# Designing a minibinder for the esterase YqiA

Target, YqiA from Gammaproteobacteria: MMFLYIHGFLSSSQSAKAQQFRHWLTVRGREHEWLCPDLPMNSNAAMQVLRECIHSATQPIKLVGSSLGGFYATVLSERFNLRAVVINPAVHPGALLKEKIGTHKAWHSDNDLLFTQDDVNALNAIDVSSIKCPDNFLLMVEKGDETLDYRQAIDFYCGCNRLVFNHGNHSFSRFEQVIDLIDKF

Starting binder: MKEFKELLEILRAIFNIVKKDIDDDDDESSSHFGLEMKLGTIKVKADADFEEFKEILEELEEEEEKQ

Co-folded model of the target and the binder:
Amino acid sequence: MMFLYIHGFLSSSQSAKAQQFRHWLTVRGREHEWLCPDLPMNSNAAMQVLRECIHSATQPIKLVGSSLGGFYATVLSERFNLRAVVINPAVHPGALLKEKIGTHKAWHSDNDLLFTQDDVNALNAIDVSSIKCPDNFLLMVEKGDETLDYRQAIDFYCGCNRLVFNHGNHSFSRFEQVIDLIDKF
Amino acid sequence: MKEFKELLEILRAIFNIVKKDIDDDDDESSSHFGLEMKLGTIKVKADADFEEFKEILEELEEEEEKQ
């Protein structure tokens, strides 16, 4: 089994969750099962990178995505019929990120990143209106998410497998505690 | 969930997550842990009862042993 980890907006493969998962695999002699590309800002370019990972994989892929990465995991799951674990996922992110048009600093870099109206349009163009294969999904959301309204994910993923935690946060600080579950899904 | 064994492994993993949250909580009333789950046709409101979840898991483990 290969894990394709998909990071969120302005994040990278160096995120705490990505590093925790990679480490969990490494200490088990399974580092070769790990894929986590650094994604470009534009969703068309990001999807091309992710599709190349899927097409070049020598084993079945399970998708794991957080926040905006959860959106990408959802699009890819529906297109390729892959299992996906989505964590505090962004639902309809074009509308959510319209306010983020402008220049940003990446989490791990002093380089500026530009997010444009074309990037918003690209997100809207690939958006999923409804889940057709709900059995492929495991939704994990925390009611304490201070960035995203967890109820939007509950509604959008209503037919999917789900875990709803009463507390927590957007970063999903309990992540190490759920990696074993992600592996078993 | 396609297989009974797969479902049982997933439920065991969730149980361990929940048990750890309860054991780590300093509040004596923490028998009401904050997890709602839906796995296929199985729905458990953990806010309602950790002991109900534990009983469901025990029943499923007994059913597996009969196979």

The site comprises the target's N161–F165 strand, its Q177–K184 helix and nearby loops. The binder's first strand pairs with that strand, while its first helix lays I10, A13, I14 and I17 against the neighboring surface. The binder has 67 residues, and every higher-numbered residue below is the target's. All structures and outcomes here are computed, not measured.

## 1. L35K/K38H

Problem: Is predicted binding gained or reduced with L35K/K38H?

Solution: Reduced. In the binder's first strand, L35 rests against the target's L163 and F165, whereas K35 only grazes V164. H38 keeps the backbone pairing with R162 but loses lysine's hydrogen bond to the G159 backbone. Putting a charge beside a hydrophobic patch and shortening residue 38 could both contribute. The starting design stays.

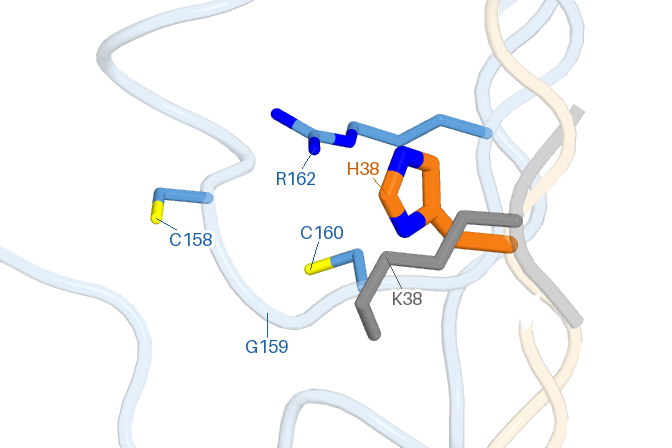
K38H near target G159 and R162, with the old side chain gray, the new one orange and target residues blue. These views use one predicted model apiece and draw its polar contacts as dashes; only those that persist from model to model count as bonds in the text.

## 2. D47A

Problem: Sort D47A into one of three predicted bins: stronger binder, weaker binder or no change.

Solution: No change. D47, in the binder's second strand, only brushes the target's N166, and alanine makes no lasting contact. The pose shifts, with E36 trading a salt bridge to K143 for one to R162. The aspartate seems dispensable, but the change is not kept.

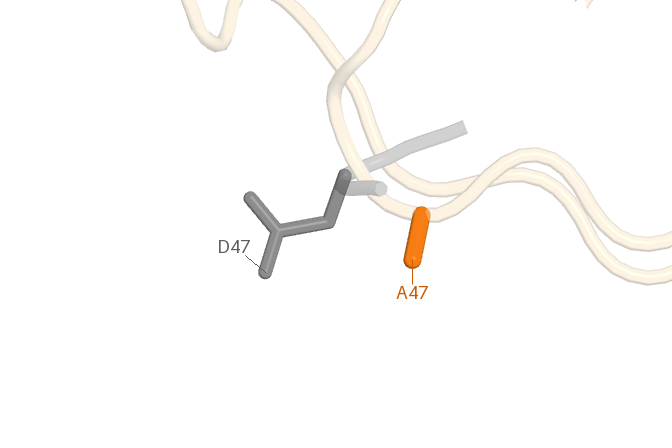
D47A, with the old binder laid onto the new pose and no target residue close enough to draw.

## 3. D21E/L39F

Problem: Would D21E/L39F be expected to make the binder better?

Solution: Probably not; it looks unchanged. On the binder's helix, glutamate preserves D21's salt bridge to the target's R174. On its strand, phenylalanine leans on N161 as leucine does. Both keep their chemical character and their partners, which may explain the tie. Neither is kept.

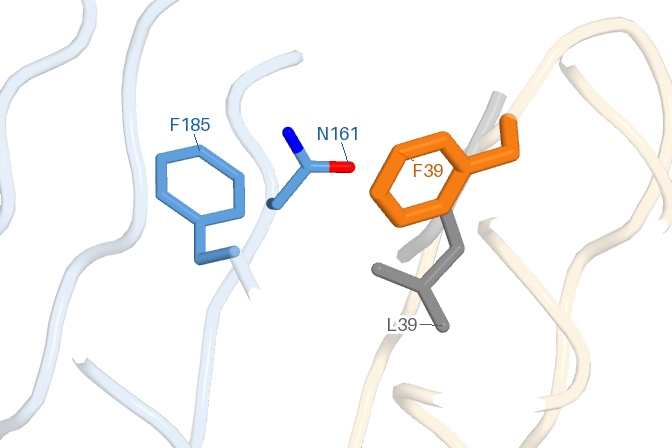
L39F near target N161 and F185, with the old binder laid onto the new pose.

## 4. A13L/L39S

Problem: Suppose A13L/L39S were present. Would the model give a poorer binder?

Solution: No, a better one. A13 touches the target's L181, while the longer leucine reaches D180 and K184, plausibly covering more of the target helix. S39 gives up the contact with N161. The pose shifts: binder E9 gains a salt bridge to K184, E6 loses its bridge to R83, and G34 and E36 form new backbone bonds with the target strand. Neither change can be credited alone, and both are carried forward.

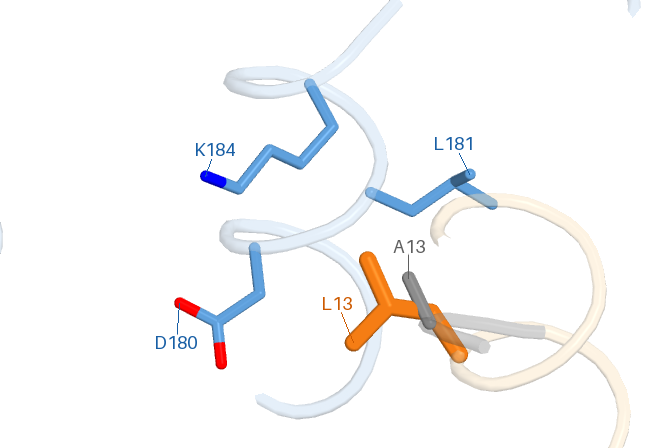
A13L beside target D180, L181 and K184.

## 5. D21E/K38I

Problem: Does D21E/K38I leave the target bound more firmly, in the prediction, than the best design so far does?

Solution: No, less firmly. E21 again preserves the bridge to R174. K38 now forms a salt bridge with the target's D135 and a hydrogen bond to the G159 backbone. Isoleucine can make neither, though it touches G159 and retains the backbone bond to N161. Since D21E appears in a neutral candidate earlier, losing lysine's charged tip is the likelier cause. The pair is dropped.

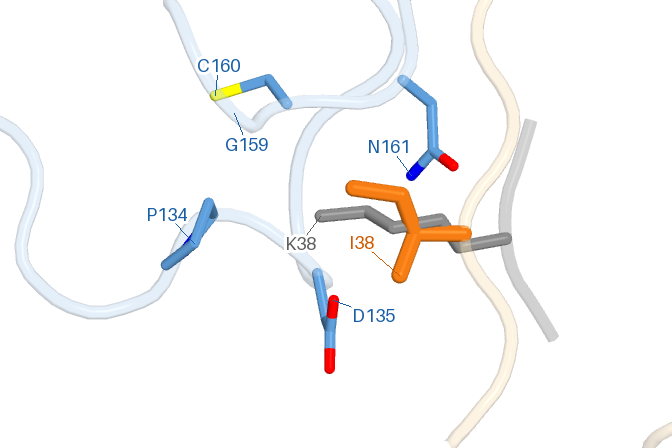
K38I near target D135, G159 and N161.

## 6. K20P/E36Q

Problem: Is the K20P/E36Q variant predicted to bind less well than the best design so far?

Solution: No, about as well. The binder's K20 only skims Q177, and proline loses that contact. On the strand, Q36 gives up the salt bridge to R162 but keeps the backbone pairing and adds hydrogen bonds to the backbone of C158 and C160. These may offset the lost bridges, which include D21 to R174. Neither change is kept.

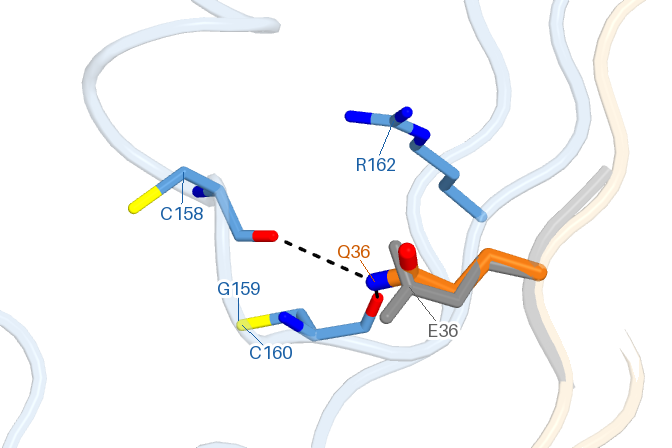
E36Q near target C158, C160 and R162.

## 7. I10Y/E28P

Problem: Does I10Y/E28P raise or lower predicted binding?

Solution: It raises it. On the binder's helix, I10 contacts only K184. Tyrosine spreads across the target's L181, K184 and F185 and hydrogen-bonds to R83, so a ring with a polar tip seems to suit this spot. Loop residue 28 has no lasting target contact either way, though proline could help by stiffening the loop. Both changes join the best design so far.

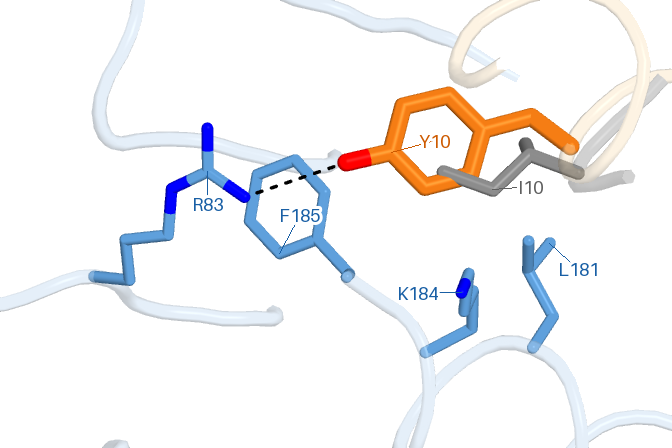
I10Y among target R83, L181, K184 and F185.

## 8. S30A

Problem: Where does the prediction place S30A: stronger binder, weaker binder or no change?

Solution: No change. Serine and alanine at this binder loop position both just graze the target's H167, suggesting that the hydroxyl adds little. Elsewhere, binder D27 gains a hydrogen bond to H167 and L35 loses contact with L163. Serine stays.

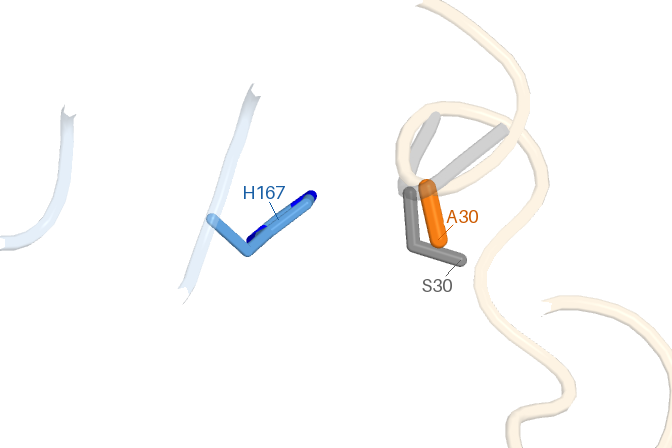
S30A beside target H167.

## 9. I14Y/S29F

Problem: Would I14Y/S29F improve predicted binding?

Solution: Probably not; it looks far worse. The variant cannot be placed reliably on the target, so its contacts are unknown. Beforehand, helix residue I14 sits against the target's L163 and L181, and loop residue S29 makes a backbone hydrogen bond to N166. Tyrosine may be too bulky between those leucines, or phenylalanine may disturb the loop. Both are discarded.

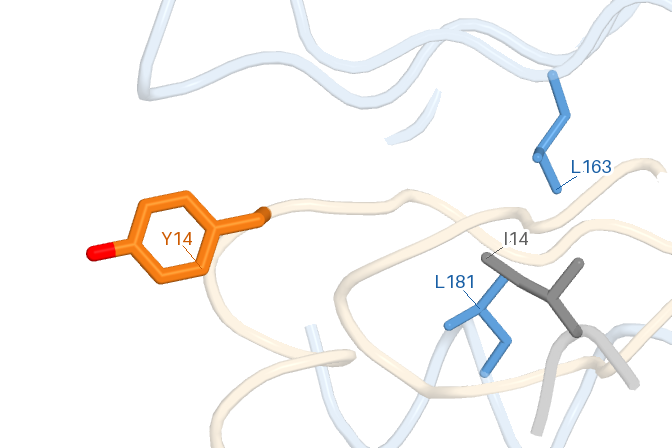
I14Y near target L163 and L181, with the variant laid onto the earlier design's pose.

## 10. E9K/I17V

Problem: Suppose the binder carried E9K/I17V. Would its predicted binding be poorer?

Solution: Yes, poorer. Both changes lie on the binder's helix. K9 loses glutamate's salt bridge to the target's K184, as expected for like charges. I17 nestles among F165, V178 and L181, but the smaller valine reaches only L181. Y10 also loses its hydrogen bond to R83. Either change could be responsible, and neither is kept.

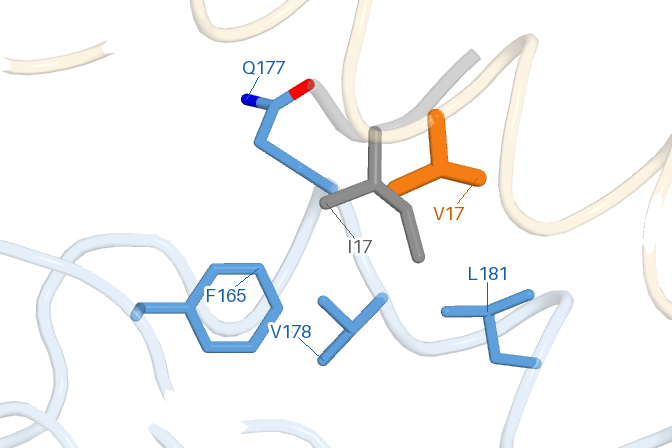
I17V near target F165, V178 and L181.

## 11. I17L

Problem: Is the target expected to be held more firmly with I17L than by the best design so far?

Solution: No, far less firmly. Leucine keeps the contacts with the target's V178 and L181 but exchanges F165 for Q177. It has the same size as isoleucine and branches differently, so shape appears to matter. Valine also misses F165, hinting that this contact is important, although the contacts alone hardly explain so large a drop. I17 stays.

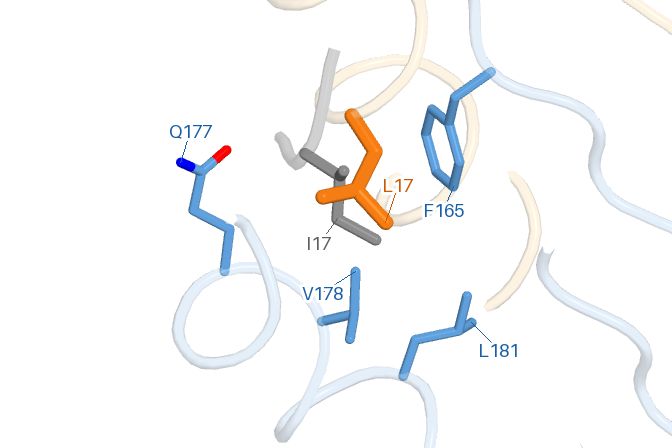
I17L among target F165, Q177, V178 and L181.

## 12. H32R

Problem: Does the H32R variant bind less well in the model than the best design so far?

Solution: No, it is predicted to bind better. Histidine and arginine at this binder loop position make the same backbone hydrogen bond with the target's N166. No new contact appears, so the contacts do not explain the gain. H32R is carried forward.

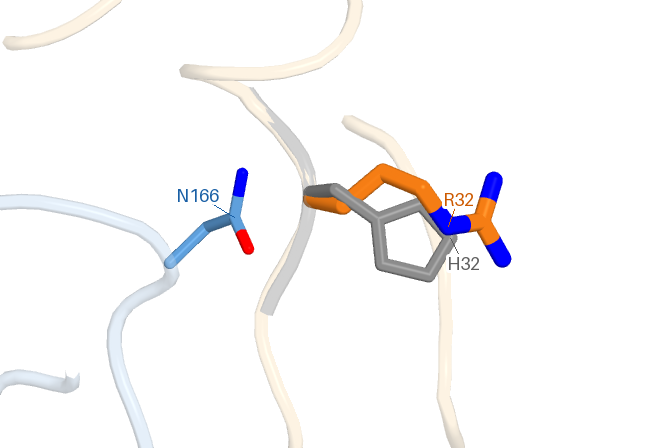
H32R beside target N166.

## 13. G34I

Problem: Is computed binding gained or reduced with G34I?

Solution: Neither; it is about unchanged. This binder strand residue keeps its backbone pairing with the target's V164, and isoleucine adds side-chain contact with the same valine. There seems to be room for a side chain, but little reward for this one. Glycine stays.

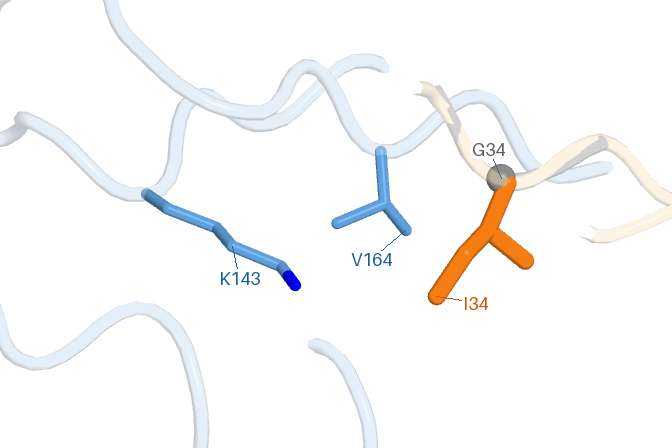
G34I near target K143 and V164.

## 14. S30A/F33A

Problem: Classify S30A/F33A as a predicted stronger binder, weaker binder or no change.

Solution: A much weaker binder, with no trustworthy bound arrangement. Beforehand, the binder's S30 rests on the target's H167, and F33, in the first strand, lightly touches V164 and F165. S30A alone is neutral in an earlier design, so suspicion falls on F33A. Such light contact does not explain the loss; the ring may instead support the binder's own fold. Neither change is kept.

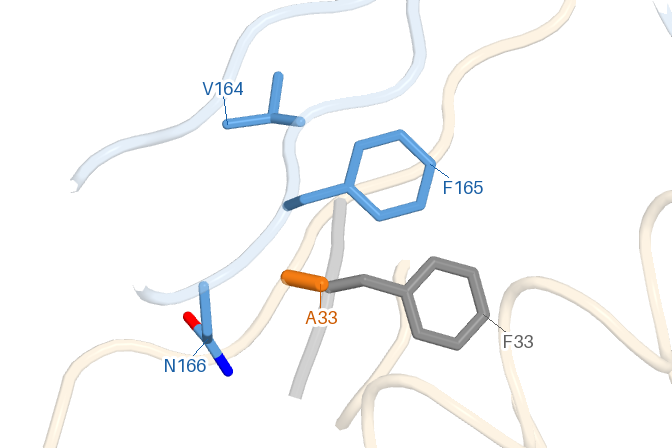
F33A near target V164, F165 and N166.

## 15. I14E/K20H

Problem: Would I14E/K20H make a better binder in the prediction?

Solution: Probably not; it looks far worse, and the model finds no dependable placement. In the best design so far, helix residues I14 and K20 contact the target's L163 and Q177, respectively. Burying glutamate's charge against a leucine would be costly, and an earlier candidate replaces K20 without evident harm. That points toward I14E without isolating it. Both are discarded.

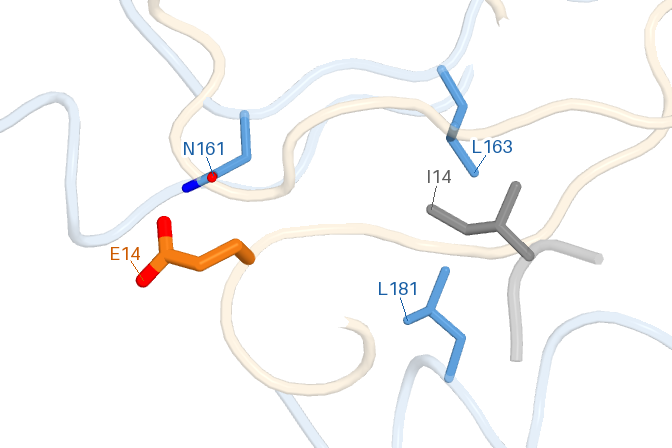
I14E near target N161, L163 and L181, with the variant laid onto the earlier design's pose.

## The final design

The best design overall is candidate 12, carrying I10Y/A13L/E28P/H32R/L39S. It is predicted to bind far better than the start, and its interface is modelled with confidence.

Final binder: MKEFKELLEYLRLIFNIVKKDIDDDDDPSSSRFGLEMKSGTIKVKADADFEEFKEILEELEEEEEKQ

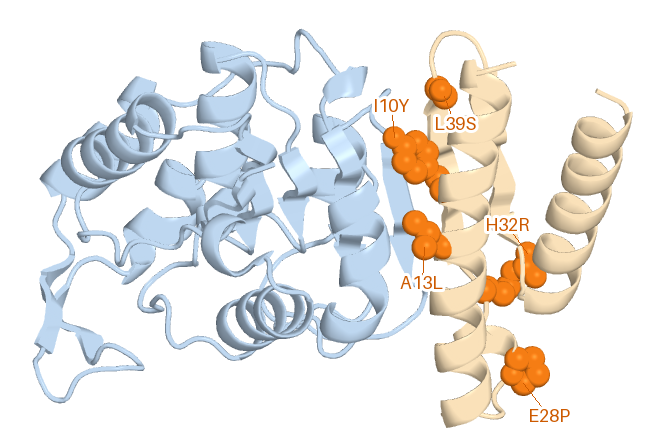
The final complex, with the target pale blue, the binder pale orange and side chains that differ from the start as orange spheres.

## What this target wants

The predictions favor a binder helix that covers the target's hydrophobic patch around L163, F165, V178, L181 and F185. Isoleucine is favored at binder positions 14 and 17, and even leucine is a poor substitute at 17. Tyrosine at 10 and leucine at 13 extend the coverage, though each arrives with a second change. Acidic residues at 9 and 21 complement the target's K184 and R174.

Alongside the helix, the predictions favor backbone pairing from binder residues 32, 34, 36 and 38 to the target's N161–N166 stretch. Lysine at 38 reaches D135 and G159, and arginine is preferred to histidine at 32 for reasons that are unclear. Positions 30, 34 and 47 tolerate the single changes tried.

The predictions argue against reshaping residue 17. Less certainly, because the changes come in pairs, they also argue against a bulky or charged residue at 14, a positive charge at 9 or 35, and removing F33's ring or K38's charge.